Engineer: A tyrosine stands out at this site, on a strand of the target beside a run of lysines and acidic residues. The target is a DUF3108 domain-containing protein from Maribacter, possibly just one domain, and the binder is a nanobody.

Target: MKSKIWIFLTSIFIFISLNAQDINGKWIEFEIPNSLRSKQVNIIEIKNDSLFSYDFNQLQEKTKIKISENSISLLDTLKVDYKFSGHNILELRPYYKNKKIDEPAIFHRLLPTKLGSNVKGDFEGFSYTVQLEKENLSFKLGEKRSIKDLIRIYYPPLVSDMVSINSFAGTSFLCFYQLGIIRYAFPIIELKKSSMIIYGIPYHKGEIILSKVE

Starting nanobody: QVQLQESGGGLVQAGGSLRLSCAASERTFGIRAMGWFRQGPGKEREFAAAIWVREGVTYYADSVKGRFTISRDNDKNTVYLQMNSLKPDDTAVYYCAATVQRFLLFIDKEREYDYWGQGTQVTVSS

The predicted pose of the binder on its target:
């Protein structure tokens, strides 16, 4: 009796895990820079029957949702269709009264930042460089000056006035500022003394490795 | 740099109608949605109606459904709120708001709106 019940419960757990890409978690929106907006970084969390909306690390709204096979219902007449690309990319397309709202959004799953061995403390003042295509970009964390940023390669002419590392809920972010406002936040998958690896860059597939300048 | 100007407020008897207008400045690139919020005497500001400006899709608070209609002028940066069957409880300062956020789930929440007009008074007498 115990072994049959134990096997049955294990089978149910495995079946649930195998049959669903997990929509639960925190998701950061891929954003094109827009200096007119007041919201810094759009992060949402889906947690069973709840959706949480954040402006970066500040909770703005919590609402009840109903998740079905291909959609999320938020209001009686507001529905959001969703589509995965692998486990970590989520496309969201809202409908109201069955009418498509024609601007879908792309989100990347926030993953915990892995700290390398013996990595402790403040990265303030560290300098990093990266080679992307035809350009070598360099910056110093915490320095307030005109800084070419990673988005400049994809959306010129973008210049930030500071870059720093900030954290939220187990994920660290390489944040690029303009006039005291975070304009881009790139989640960090791995942070070591000699390097960091970022992801979630619009139109760039995969990860980017930044090397510390000695 | 989006500027919003409301007009059309005033005094009206219960059961009457008013039409509010909100003109957005000529620098309107990136406006995703426009909406109307209202603040009655001694009350918190509350959502009334909104429209996704490109798609023309509308959304209403339950308290105004069937009585209020939001619409847009495709040739102008202007939205309208037609208010019919007005009740004394509709007495409020009505604010026009606009958002430039690309992804907009909470069209009924003030925090989603980046720009605000100064408001226009609507008074509904018994």
């Amino acid at each position: 009796m115990k072994s049959k019940i134990w096997i049955f419960l294990t089978s149910i757990f495995i079946f649930i895990s195998l049959n669903a890409q997990d929509i639960n978690g925190k998701w950061i929106e891929f954003e094109i820079p827009n200096s007119l907006r007041s919201k810094q970084v759009n992060i949402i969390e889906i947690k069973n029957d709840s959706l949480f909306s954040y402006d970066f690390n500040q909770l703005q709204e919590k609402t009840k949702i109903k998740i079905s096979e291909n959609s999320i219902s938020l209001l009686d007449t507001l529905k959001v269709d969703y589509k995965f690309s692998g486990h970590n990319i989520l496309e969201l397309r809202p409908y109201y009264k069955n009418k498509k709202i024609d601007e879908p959004a792309i989100f990347h799953r926030l993953l915990p930042t892995k700290l390398g061995s013996n990595v402790k403390g403040d990265f303030e003042g560290f300098s990093y460089t990266v080679q992307l295509e035809k350009e070598n970009l360099s910056f110093k964390l915490g320095e307030k000056r005109s800084i070419k940023d990673l988005i400049r390669i994809y959306y010129p002419p973008l210049v930030s006035d500071m870059v720093s590392i900030n954290s939220f809920a187990g994920t660290s972010f390489l944040c690029f500022y303009q006039l005291g406002i975070i304009r881009y936040a790139f989640p960090i998958i791995e942070l070591k003394k000699s390097s960091m690896i970022i992801y979630g860059i619009p139109y760039h597939k995969g990860e980017i490795i930044l090397s510390k300048v000695e | 740099q989006v500027q919003l100007q409301e007009s059309g407020g005033g005094l009206v008897q219960a059961g009457g109608s008013l039409r509010l207008s909100c003109a957005a400045s000529e620098r309107t690139f990136g406006i995703r949605a426009m909406g109307w919020f209202r603040q009655g005497p001694g009350k918190e500001r509350e959502f009334a109606a909104a429209i996704w400006v490109r798609e023309g899709v509308t959304y209403y608070a339950d308290s105004v459904k069937g009585r209020f209609t939001i619409s847009r002028d495709n040739d102008k940066n202007t939205v309208y709120l037609q208010m019919n069957s007005l009740k004394p409880d509709d007495t409020a300062v009505y604010y026009c708001a606009a958002t430039v956020q690309r992804f907009l789930l909470f069209i009924d929440k003030e925090r989603e709106y980046d720009y605000w007009g100064q408001g226009t008074q609507v008074t509904v007498s018994s």

How do they meet?

Analyst: That tyrosine is Y96, numbering each chain sequentially rather than by an antibody scheme. The binder's CDR2 rests against it, while CDR3 spreads over hydrophobic strand residues and their polar surroundings. Every structure and binding outcome here is a computer prediction, not a measurement.

Engineer: What does F103Y in CDR3 do?

Analyst: Predicted affinity decreases. The binder's F103 sits among the target's L92, P94, A105 and F107. Tyrosine keeps most of those neighbours but loses P94, and a salt bridge from binder E112 to target K39 also goes. The added hydroxyl probably suits this nonpolar patch poorly. The starting design remains the baseline.

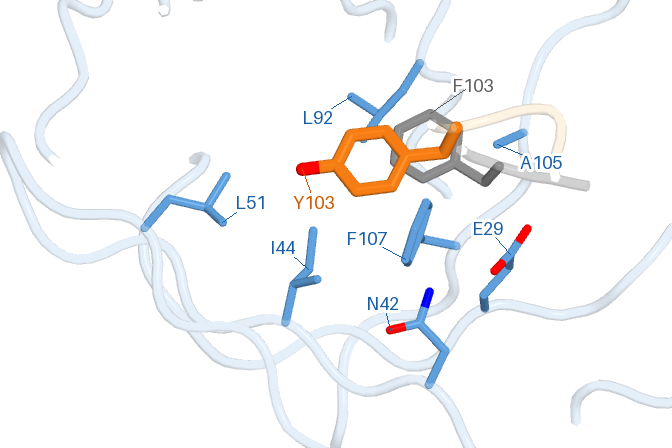
F103Y near target L92, A105 and F107, with the old side chain gray, the new one orange and target residues blue. Dashes in these pictures mark polar contacts in a single prediction; the text counts only contacts that most of the models share.

Engineer: And V57Y, in CDR2?

Analyst: That swap decreases predicted affinity. Valine lies against target Y96 and K99, and tyrosine adds I101. However, binder R54 trades its salt bridge with target E103 for one with D102, and binder E55 ends up near that same acidic D102. The larger ring may unsettle its neighbours, so valine stays.

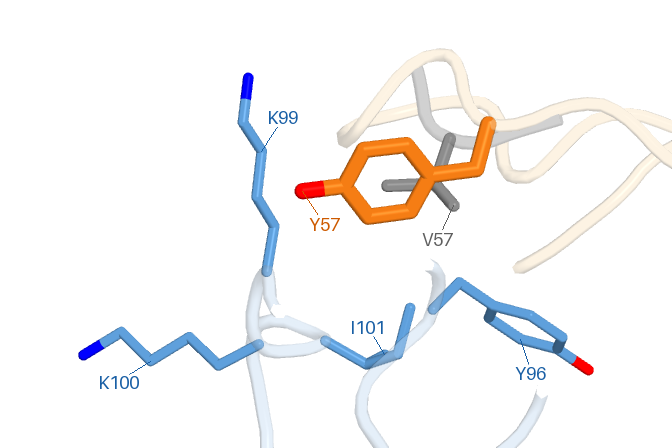
V57Y beside target Y96, K99 and I101.

Engineer: How does F103E fare?

Analyst: There is a decrease in predicted affinity. Of the phenylalanine's target partners, glutamate keeps only F107. CDR2 picks up some packing elsewhere, but that apparently cannot pay for putting a charge among hydrophobic side chains.

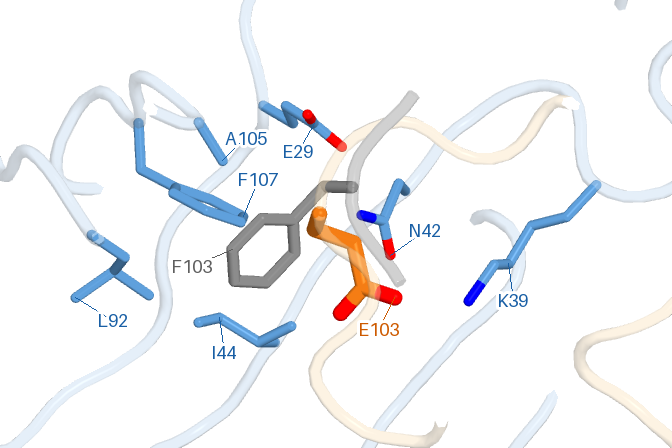
F103E with target L92, A105 and F107.

Engineer: What about F103A?

Analyst: Predicted affinity decreases here too. Alanine still touches target A105 and F107 but falls short of L92 and P94. Since tyrosine, glutamate and alanine all lose ground, the patch seems to want a side chain that is both large and nonpolar. The baseline keeps F103.

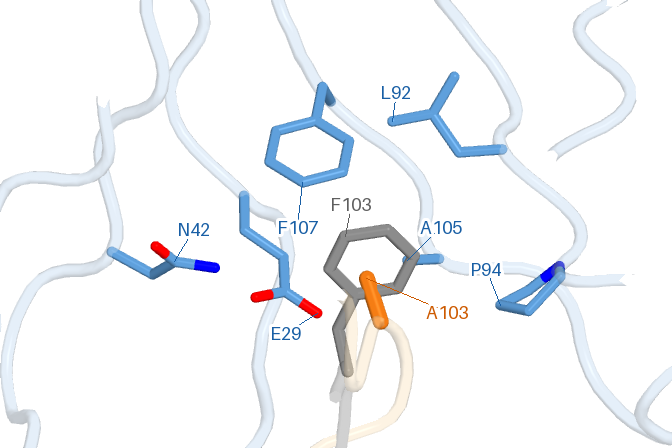
F103A with target L92, P94, A105 and F107.

Engineer: What happens with E112R in CDR3?

Analyst: Predicted affinity increases, and this design becomes the baseline. The glutamate's salt bridge to target K39 is gone, and arginine only grazes target S53 and E61, which explains little. Elsewhere, binder R102 gains a salt bridge to target E29, and the backbone of binder F103 hydrogen-bonds to target D102. The benefit may come from how the whole loop settles.

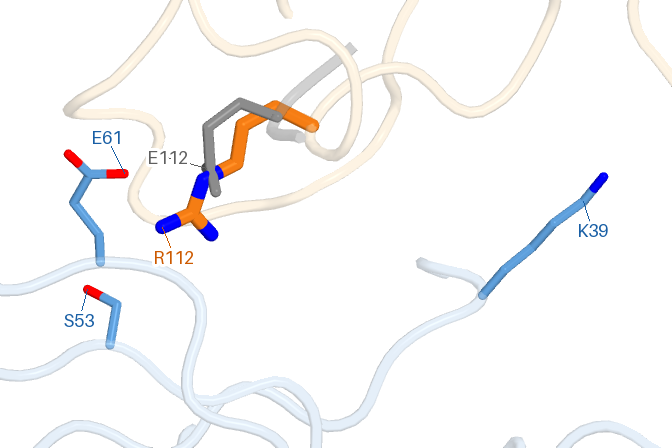
E112R among target K39, S53 and E61.

Engineer: And R54K in CDR2?

Analyst: Predicted affinity holds about steady. Lysine makes the same salt bridge to target E103 as arginine, so either positive group seems to serve. Binder W52 slips off target Y96 without evident cost, and the baseline retains R54.

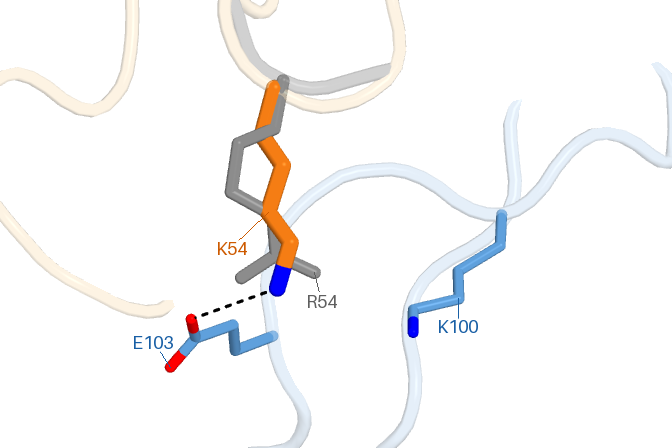
R54K near target K100 and E103.

Engineer: What comes of F106W in CDR3?

Analyst: It increases predicted affinity and is carried forward. In the baseline, phenylalanine leans on target E61 and T63. Tryptophan covers L51, S53 and E61 and hydrogen-bonds to T63. A broader ring with a hydrogen-bond donor plausibly suits this partly polar stretch of strands.

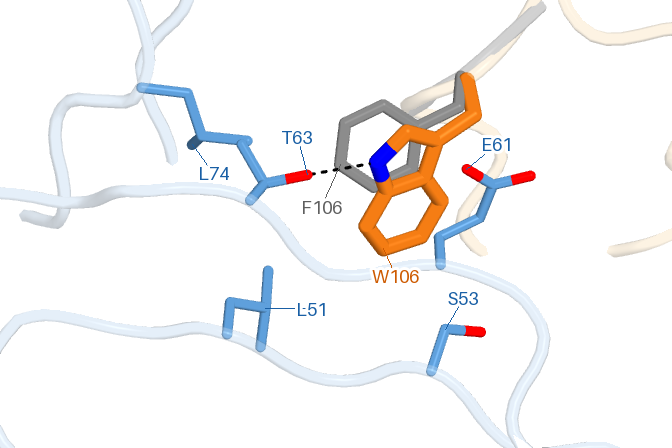
F106W against target L51, S53, E61 and T63.

Engineer: How about L104M, in the same loop?

Analyst: Predicted affinity is essentially unchanged. Leucine only brushes target I101 and D102, and methionine only I101. Neither seems engaged enough for the difference to matter, so leucine stays.

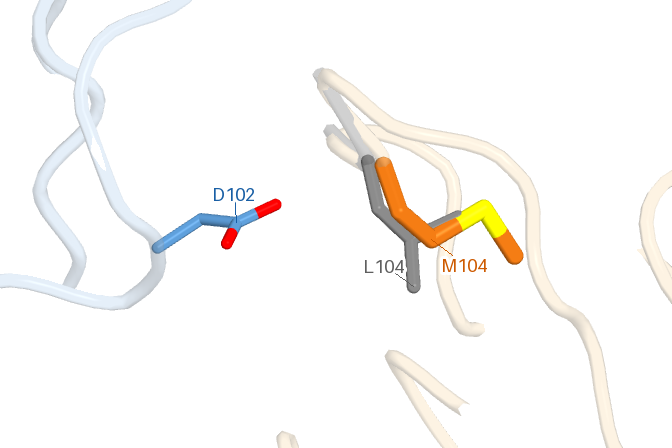
L104M near target D102.

Engineer: What does F29L do in CDR1?

Analyst: It leaves predicted affinity about where it was. Neither side chain holds a consistent contact with the target in this comparison, which fits the neutral result. The swap is not kept.

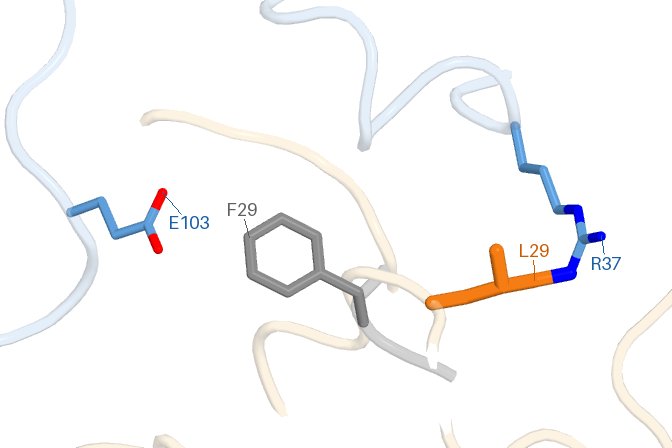
F29L with target R37 and E103.

Engineer: And E55Y+R111H, across CDR2 and CDR3?

Analyst: With this pair, predicted affinity increases, and both swaps join the baseline. Binder E55 lay against target I101 and D102, bonding to the latter's backbone. Tyrosine spans K100, I101 and D102 and hydrogen-bonds to E103, while removing a negative charge beside an acidic loop.

At binder position 111, histidine replaces arginine's salt bridge to target E61 with a hydrogen bond, still engages Q60, and bonds through its backbone to Q40. Relief of repulsion at position 55 is a plausible reason, but the swaps arrive together, so this design credits neither alone.

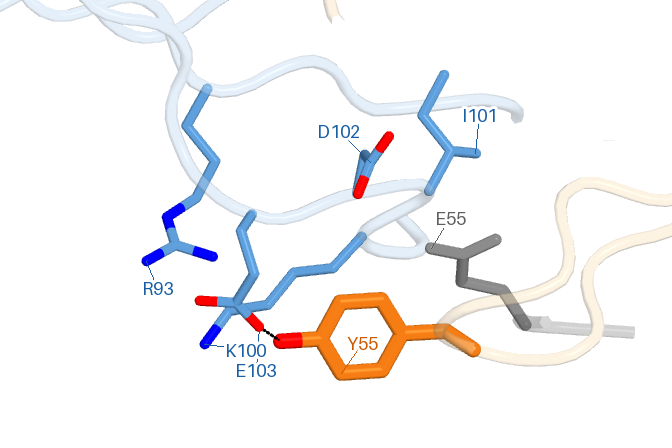
E55Y alongside target K100, I101, D102 and E103.

Engineer: What is the effect of R32K in CDR1?

Analyst: Predicted affinity decreases sharply. In the current baseline, binder R32 forms a salt bridge with target D102, whereas lysine pairs with E103. Binder H111 also loses its hydrogen bond to target Q60, and binder R112 loses the salt bridge it now has with target E61. Charge alone appears insufficient, and arginine's reach and forked tip may help position the nanobody. R32 stays.

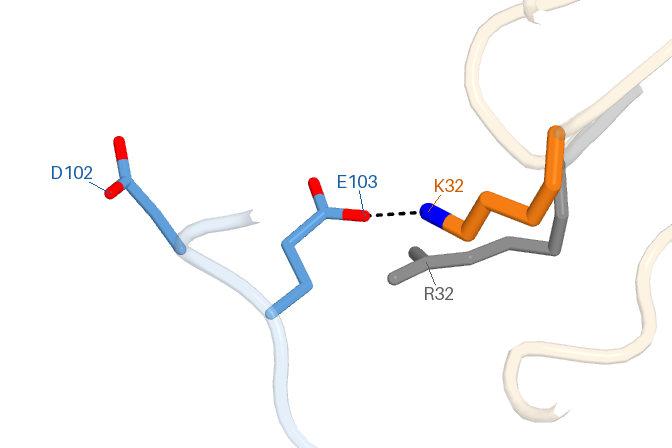
R32K beside target D102 and E103.

Engineer: What about R102E in CDR3?

Analyst: The decrease in predicted affinity is large. Binder R102 lies against target E29 and I32, forms a salt bridge with E29 and hydrogen-bonds to the backbone of F30. The glutamate design cannot be placed reliably on the target, so its contacts are unknown. Repulsion from E29 is a reasonable guess, and the swap is dropped.

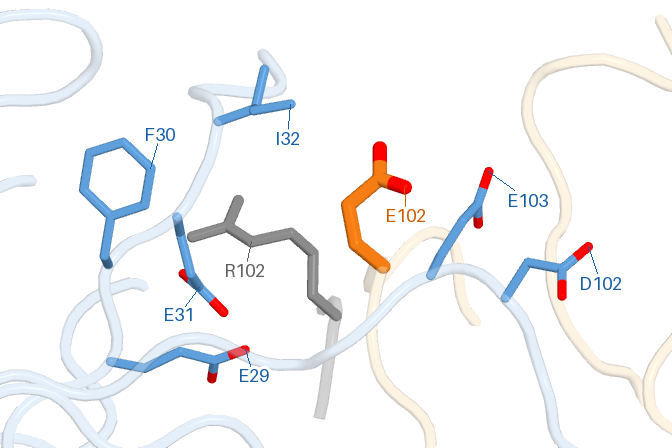
R102E with target E29, F30 and I32.

Engineer: How does V100L+H111R, both in CDR3, compare?

Analyst: Predicted affinity hardly moves, and the baseline stands. Leucine touches target L36, R37 and S38 just as valine does. Arginine regains its salt bridge to target E61 while binder R112 loses its own, possibly an even trade. Unless the swaps offset each other, this hints that histidine was not the main source of the earlier paired gain.

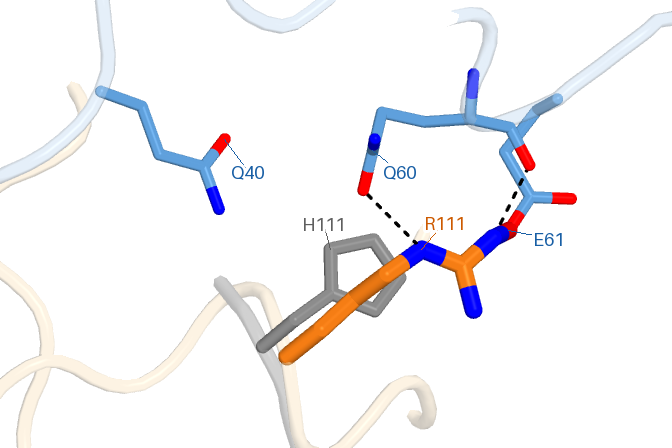
H111R among target Q40, Q60 and E61.

Engineer: And Y55V+W106F?

Analyst: Together they decrease predicted affinity, so neither is kept. Valine touches only target I101, giving up K100, D102 and the hydrogen bond to E103. Phenylalanine leaves target L51 and S53 for T63 and L74, while keeping E61. The result agrees with tryptophan's earlier advantage, though the loss cannot be divided between the swaps.

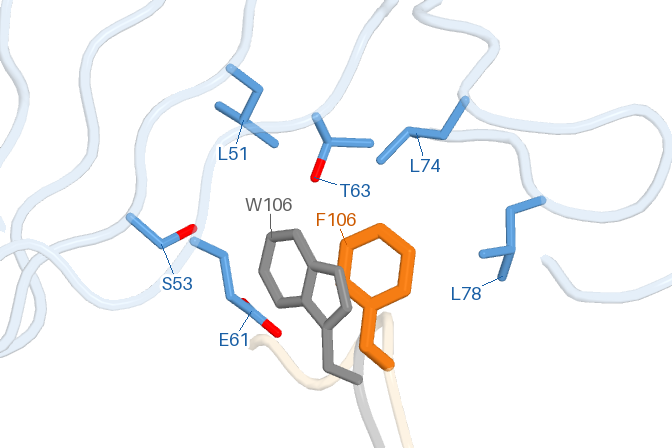
W106F with target L51, S53, E61, T63 and L74.

Engineer: What does R102K+W106Y give?

Analyst: A decrease in predicted affinity, leaving the baseline as it is. Lysine still touches target E29 but lacks the salt bridge, the I32 contact and the bond to the F30 backbone. Tyrosine hydrogen-bonds to target T63 yet misses L51 and S53. Binder V100 also loses part of its packing. Either swap, or both, could be responsible.

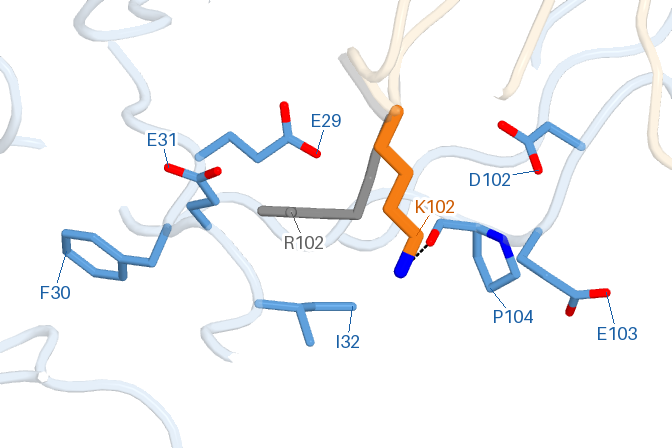
R102K near target E29, F30 and I32.

Engineer: How does R32Q turn out?

Analyst: Predicted affinity decreases, and arginine is retained. Neutral glutamine only skims target D102 and cannot form the salt bridge, and binder R102 loses its bridge to target E29. Both replacements at position 32 point to a need for arginine itself, although the contacts do not clearly explain why lysine costs more.

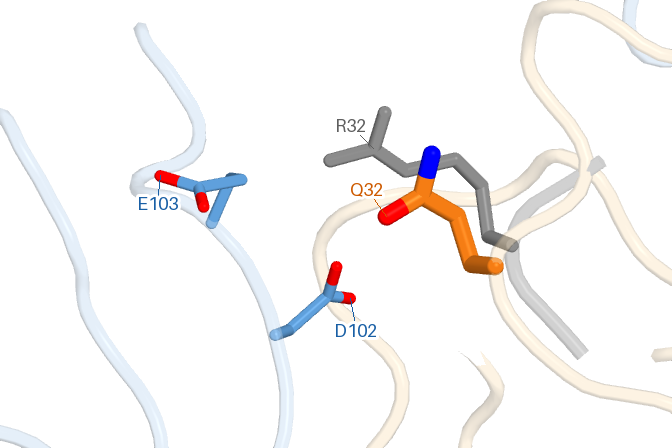
R32Q beside target D102 and E103.

Engineer: Which design comes out best overall?

Analyst: The one carrying E55Y+F106W+R111H+E112R. Its predicted affinity is far above that of the start, and its interface is modelled with confidence.

Final nanobody: QVQLQESGGGLVQAGGSLRLSCAASERTFGIRAMGWFRQGPGKEREFAAAIWVRYGVTYYADSVKGRFTISRDNDKNTVYLQMNSLKPDDTAVYYCAATVQRFLLWIDKEHRYDYWGQGTQVTVSS

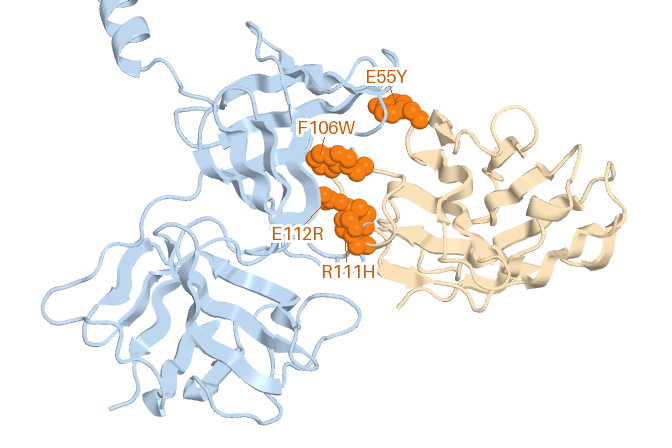
The whole final complex, with the target pale blue, the binder pale orange and side chains that differ from the start as orange spheres.

Engineer: So what does this target want from a binder?

Analyst: The predictions favor large CDR3 rings over the strands: phenylalanine at binder position 103 for the target's L92, A105 and F107, and tryptophan at 106 for its L51, S53 and E61. Around them, they favor arginines facing acidic residues, with binder R32 at target D102, binder R102 at target E29 and binder R112 near target E61.

In CDR2, the favored design lays Y55 along the target loop from K100 to E103, though that swap is never seen alone, and keeps the compact V57 against target Y96. Binder position 54 accepts arginine or lysine, and positions 29 and 104 tolerate the hydrophobic swaps tried, while V100L+H111R is neutral as a pair.

The predictions argue against polar or small side chains at binder position 103, tyrosine at 57, a negative charge at 102, and lysine or glutamine at 32. Keeping the charge does not guarantee a harmless swap, since the same change from arginine to lysine is neutral at 54 and very costly at 32.